Interviewer: What surface of the target does this binder cover?

Designer: A patch of helices, strands and loops on an actinomycete cyanophycinase, mixing hydrophobic and positively charged side chains. Every structure and binding outcome here is computed rather than measured.

Interviewer: The target sequence is: MKQKQRDAGRKGRLLIIGGAENRTCGSGPLETFAELAGGEDARIVVVTTATEVPEEVAEEYSAVFGRLGVTSVRELRLLGRAAADDAATLRALESATGVLFSGGDQSRLRTLVGSRTNELLQRRLDQEGLVIAGTSAGATAMGHWMILGGHGHEVAASSVKVGPGLGLLDNVLIDMHFNERGRLPRLMSGIALDTRLLGVGIDEDTAIVVGDGRFDVVGTGVVTVVDAGQSTIAYAASDDEPMAMLDVSLHLLPAGCAFQMNDKLPALGDMRGPEEVE

The starting minibinder, our first reference, is: MKRFYSRDAKKPLDALGELFDRAAAEDAEYRRENPDDDAPTHTVDLQVDFEDGQGNVLEVTLSVEFDAEDGTIHDARYSLRLLSEEEVEERRRE

Structure prediction before any mutation:
């Protein structure tokens, strides 16, 4: 059994984006990523493994970061385990201040799981201040588990498909394009397999910025947090039948809100909640 | 309709990580022991049973298809199934 990791004491940051982030005006999640990675001194690597159109995606991100003043942007495709273990790949990643995983098909990221690239990213995130971002497919891949698919409208075992992710953030299950595609049922289906997992559904053009045992929400949409740790689940006789989930906590967190991951407690940031009225 | 309640389970339903770790270890051992196997994939099928204090058994299965050369996961499937009384009795006779 693999030792679970915590992000407390971690020197780097994760920026996990729900997809469809603004790429034209240079504000929001990508601006936040570039700033965390060093602003004009950033050295960004875009990992295009997930996309079927890597040239177009790399050009688009290069243009965005160029408008933000970043002059060092390069692409790595990392197609297959051999590329992910290659010494030239590792050298390119050692010099990076920021690494961005593009969207596309998260199943294509499976070759990176457990690779030398995966180990290097984990070390540099934990010990060397590396900033890592992932959008859409790249977002769900950040967790110890990633959602590989699911179309079900019911909370049922067959409504979600999960597999191992890059393990850069422990104890979460991340979903993307969340409200836009009605993905709450599949997220809840996934956490029913292990209720210690915190479900984190991230809307389009929205991100969580993870560090110091918490995350902060940036962007234009909402982050939905599903905490089933105190729930009661009544499993059905078969994996196609809906299950019941009782006493599940749900938090809807727009930009400015935060979440304390170790305590599983939301925070309103600069907003005043009902409990803060004197 | 018969249900398995997570709060009645004798141990927490946290098998996901354990099952994947076991599947990866079995695949790695298979690859070491069968270097000349030319099949393109290797499938590992695992299960764990969760019991409550009422005699119900929830069977959780995991099937993982690995690339035979490098251990990359091609597919993974979960299934949860509540065993019938007859199935529970047969399982306990073994």

Binder Leu13, in the first helix, rests against target Tyr235. Does Leu13Tyr improve on the reference?

Designer: No, predicted binding is on a par, so leucine stays. Tyrosine adds a hydrogen bond to target Tyr235, but contacts lost elsewhere may offset it.

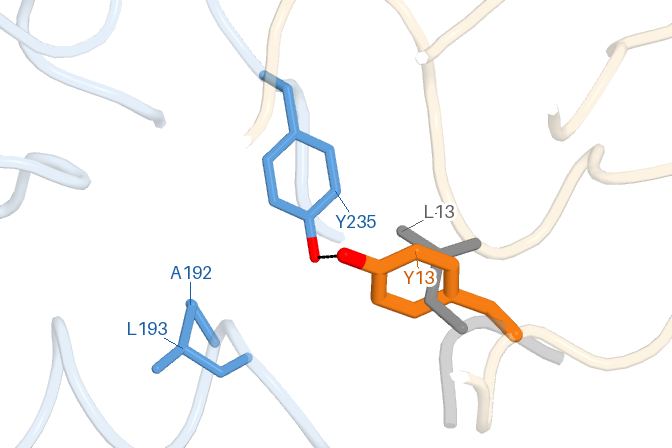
Leu13Tyr beside target Leu193 and Tyr235, with the old side chain gray, the new one orange and target residues blue. Dashes in these pictures mark polar contacts in a single prediction; the text counts only contacts that most of the models share.

Interviewer: Binder Tyr5, on the first strand, contacts target Ala234. Does the Tyr5Arg candidate hold on any differently?

Designer: Yes, it is predicted to lose hold, and is dropped. Its placement is uncertain, so contacts cannot tell us why.

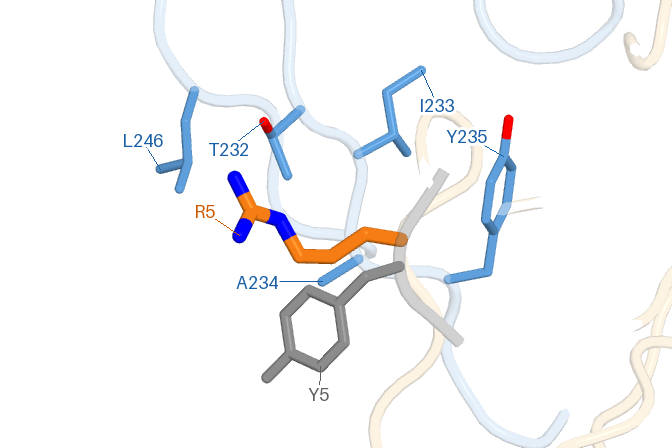
Tyr5Arg laid onto the reference pose, near target Ile233, Ala234 and Tyr235.

Interviewer: On the fourth strand, binder His74 hydrogen-bonds through its backbone to target Arg110. How does His74Lys change binding?

Designer: It boosts predicted binding greatly and becomes the reference. The backbone bond persists, while binder Lys11 gains target Asp194 and Arg196, and binder Leu13 trades target Tyr235 for Trp145. The benefit may come from this distant resettling, since the new lysine adds no contact.

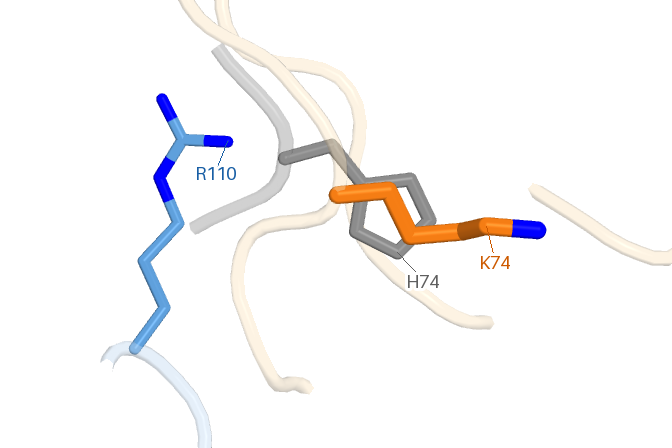
His74Lys beside target Arg110.

Interviewer: Binder Asp75 forms a salt bridge with target Lys161. What does Asp75Gln do to affinity?

Designer: It lowers predicted affinity sharply, so aspartate stays. Glutamine only grazes target Leu148, Lys161 and Val162, and binder Ala76 loses its backbone bond to that lysine. The negative charge probably anchors this stretch.

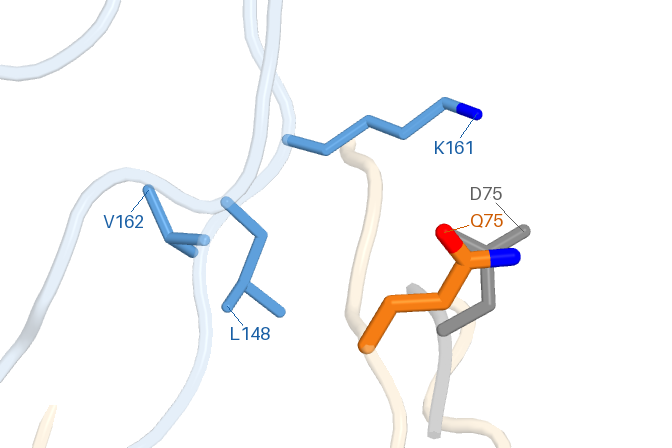
Asp75Gln near target Leu148, Lys161 and Val162, with the old binder laid onto the new pose.

Interviewer: Further along the strand, binder Tyr78 lies against target Val162 and hydrogen-bonds to the backbone there and at Val160. Does Tyr78Phe improve binding?

Designer: No, predicted binding declines steeply, and tyrosine is kept. Phenylalanine contacts target Leu193 instead. It lacks the hydroxyl for those hydrogen bonds, which likely explains the loss.

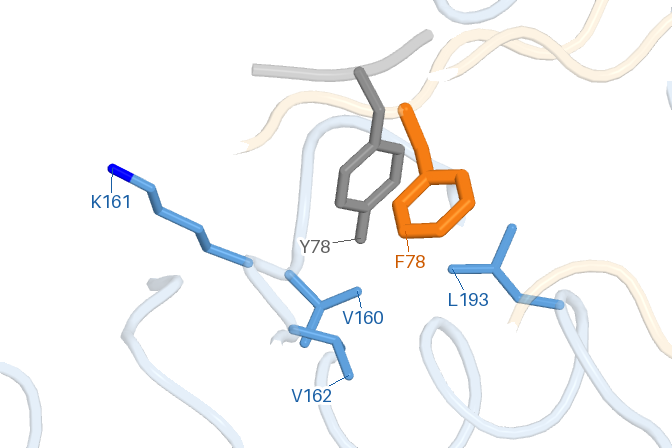
Tyr78Phe among target Val160, Val162 and Leu193.

Interviewer: Binder Leu80, on the same strand, touches target Leu193. Is the hold any different with Leu80Ser?

Designer: Yes, the modelled hold is far weaker, so leucine remains. No reliable arrangement emerges, but small, polar serine plausibly gives up a useful hydrophobic contact.

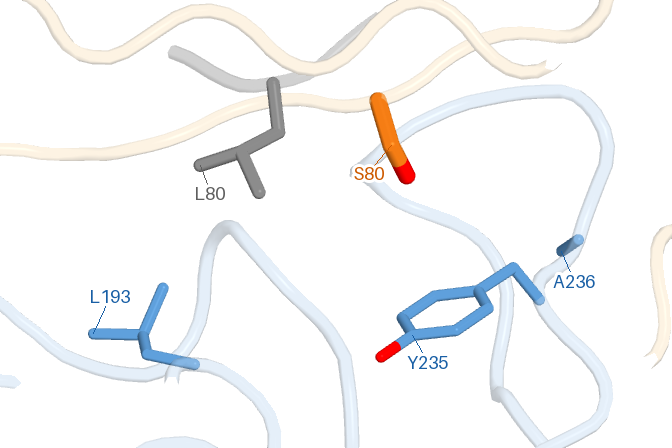
Leu80Ser near target Leu193, Tyr235 and Ala236.

Interviewer: Binder Leu13 now nestles against target Trp145, Leu193 and Asp194, with a backbone bond to Leu193. How does Leu13Phe change binding?

Designer: It erodes predicted binding severely and is set aside. The binder shifts, the ring meets target Tyr235, and binder Lys11 loses target Asp194 and Arg196. A ring may fit poorly in leucine's present niche; tyrosine is tolerated in the starting design, where this position sits differently.

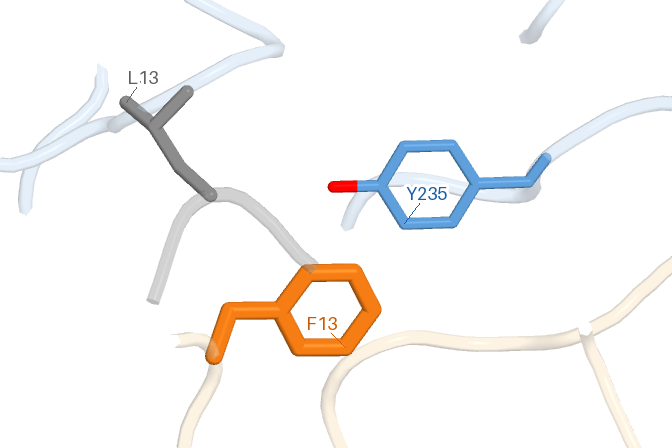
Leu13Phe beside target Tyr235, with the old binder laid onto the new pose.

Interviewer: Binder Tyr5 currently contacts target Thr232 and Ala234. What does Tyr5Met do to affinity?

Designer: It leaves predicted affinity about unchanged, and the reference stands. Methionine just brushes target Ile233. The ring seems dispensable, so arginine's poorer showing may reflect its charge or shape.

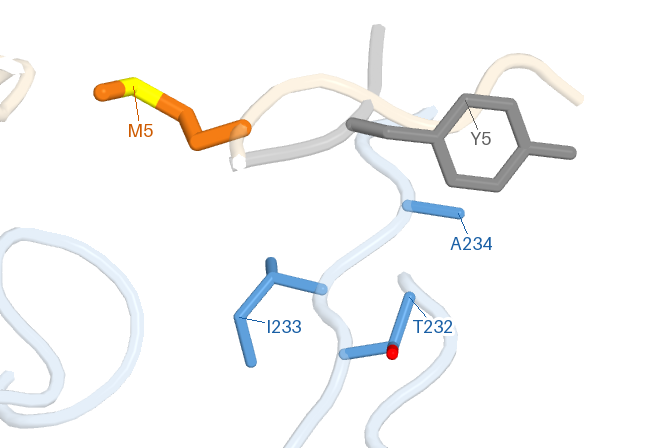
Tyr5Met near target Thr232, Ile233 and Ala234.

Interviewer: Binder Ala76, on the fourth strand, bonds through its backbone to target Lys161. Does Ala76His improve on the reference?

Designer: Yes, predicted binding improves, and this candidate takes over. Histidine keeps that bond, leans on the lysine, and hydrogen-bonds to target Arg110 and the Val162 backbone. Those additions apparently outweigh losing the backbone bond from binder Lys74 to target Arg110.

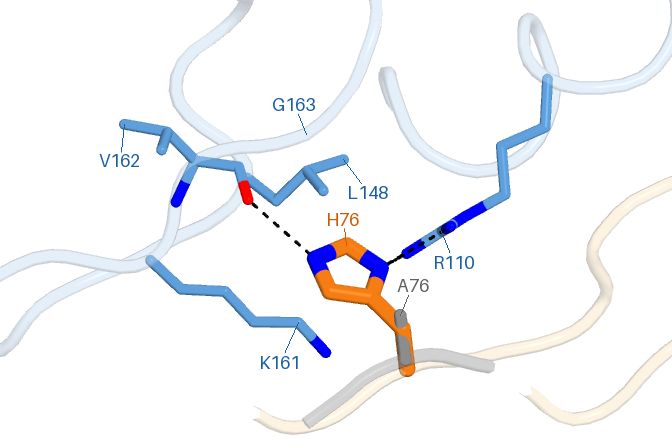
Ala76His among target Arg110, Lys161 and Val162.

Interviewer: That leaves binder Lys74 only skimming target Arg110. Does Lys74Ile alter the hold?

Designer: Not really; the predicted hold is as before, and lysine stays. Isoleucine makes equally faint contact, suggesting this side chain contributes little directly in the current reference.

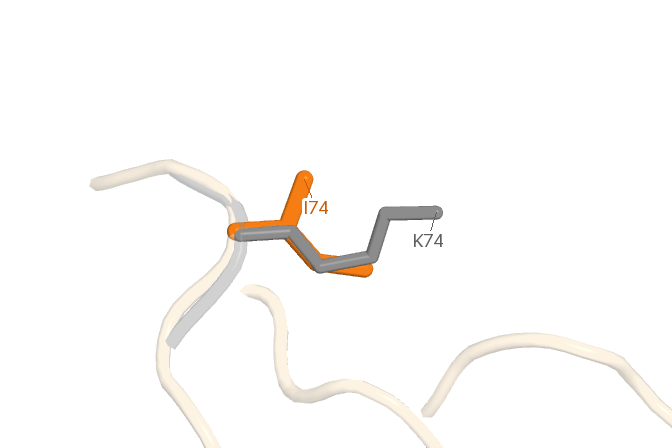
Lys74Ile, with no target residue close enough to draw.

Interviewer: Binder Lys11, in a loop, lies against target Asp194 and Arg196. How does Lys11Pro change binding?

Designer: It leaves computed binding as is, and is not carried forward. Proline touches the same pair, so the positive charge appears unnecessary.

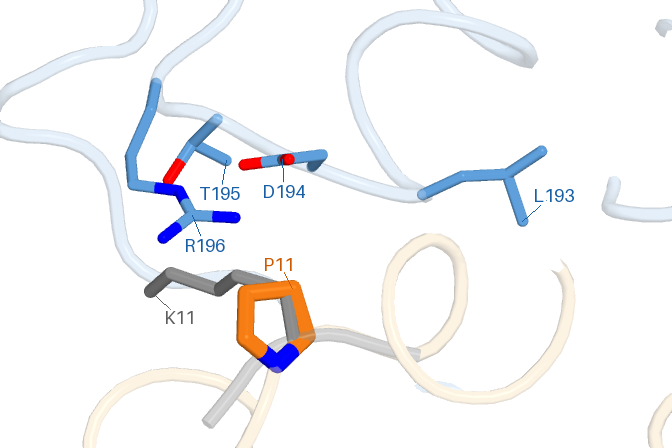
Lys11Pro beside target Asp194, Thr195 and Arg196.

Interviewer: Binder Asp52, in another loop, has no consistent contact with the target. What does Asp52Asn do to affinity?

Designer: It raises predicted affinity and joins the reference. Asparagine scarcely reaches target Tyr235, but binder Ser79 gains target Asp239, binder Leu82 gains target Tyr235, and binder Leu80 moves from target Leu193 to Ala157. Removing the charge may help the fourth strand settle, though asparagine's own contact explains little.

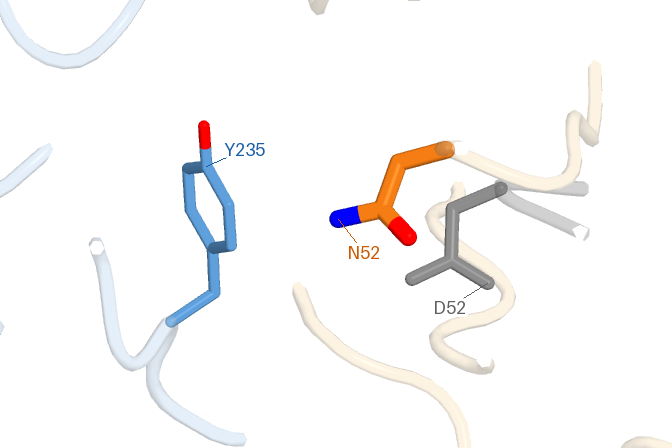
Asp52Asn near target Tyr235.

Interviewer: Binder Leu58, on the third strand, sits against target Tyr235. Is binding better with Leu58Asn?

Designer: No, it is predicted to be comparable, so leucine is retained. Asparagine meets the same ring, suggesting this contact does not require a hydrophobic side chain.

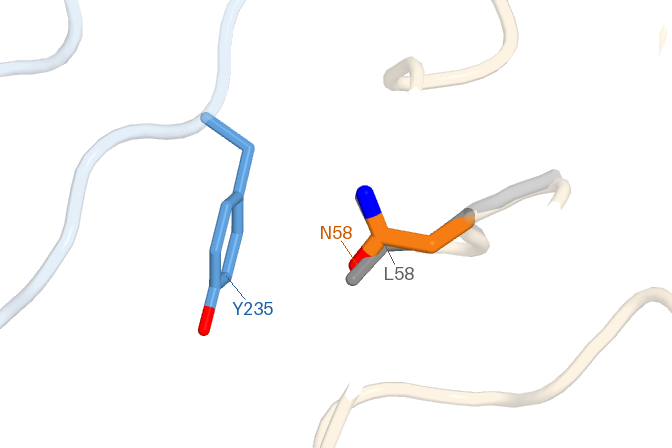
Leu58Asn beside target Tyr235.

Interviewer: Binder Thr72, a loop residue, touches target Arg81 and Thr111. Does swapping in Thr72Trp change the hold?

Designer: Not really; the modelled hold is much the same, and threonine stays. Tryptophan keeps both contacts and reaches target Arg110, which binder Ile73 lets go, perhaps an even trade.

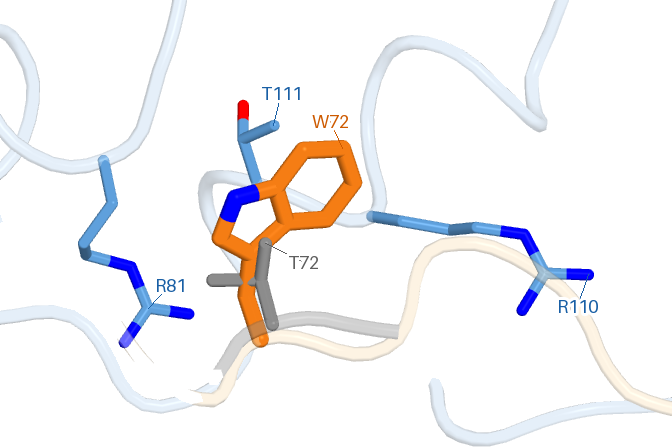
Thr72Trp among target Arg81, Arg110 and Thr111.

Interviewer: In the same loop, binder Ile73 rests on target Arg110. How does Ile73Glu change binding?

Designer: It leaves predicted binding about level, and is not adopted. Glutamate adds a salt bridge to that arginine, but binder His76 loses its bond to it and binder Thr72 leaves target Thr111. Glutamate and histidine may be competing for one partner.

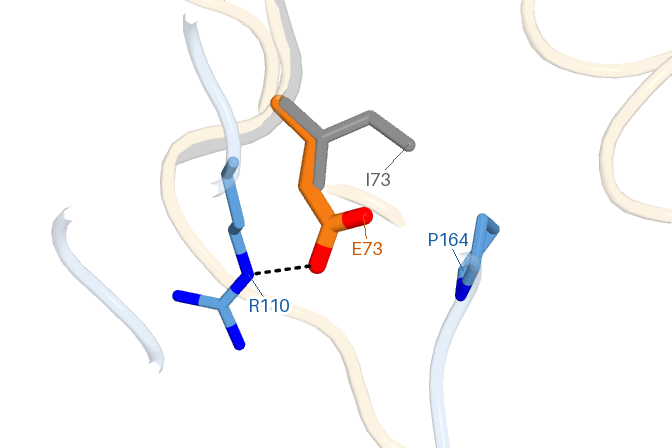
Ile73Glu near target Arg110 and Pro164.

Interviewer: Which candidate ranks best overall?

Designer: Asp52Asn/His74Lys/Ala76His, which has a confidently modelled interface and is predicted to bind far better than the start. Its sequence is: MKRFYSRDAKKPLDALGELFDRAAAEDAEYRRENPDDDAPTHTVDLQVDFENGQGNVLEVTLSVEFDAEDGTIKDHRYSLRLLSEEEVEERRRE

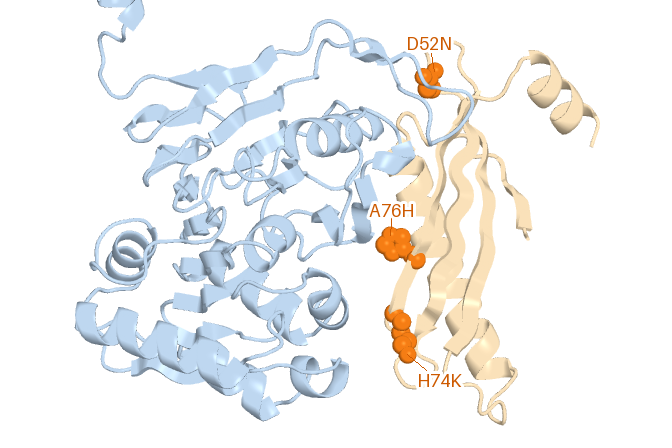
The whole final complex, with the target pale blue, the binder pale orange and the Asp52Asn/His74Lys/Ala76His side chains as orange spheres.

Interviewer: What does this target want from a binder?

Designer: The predictions favor a fourth strand with specific polar partners. That means a negative charge at binder position 75 for target Arg110 and Lys161, histidine at 76 linking target Arg110 to the Val162 backbone, and a tyrosine hydroxyl at 78 for the target backbone at Val160 and Val162. They also favor leucine at binder position 13, against target Trp145 and Leu193, and at 80, against target Ala157 and Tyr235.

At binder position 74, lysine is preferred to histidine, with isoleucine doing as well once His76 is present, and at 52 asparagine is preferred to aspartate. Both effects seem indirect. Binder positions 11, 58, 72 and 73 tolerate the substitutions tried, and an added contact brings no predicted gain there when neighbors lose theirs.

The predictions argue against neutralizing binder Asp75, removing the hydroxyl at 78, or placing serine at 80, phenylalanine at 13 or arginine at 5.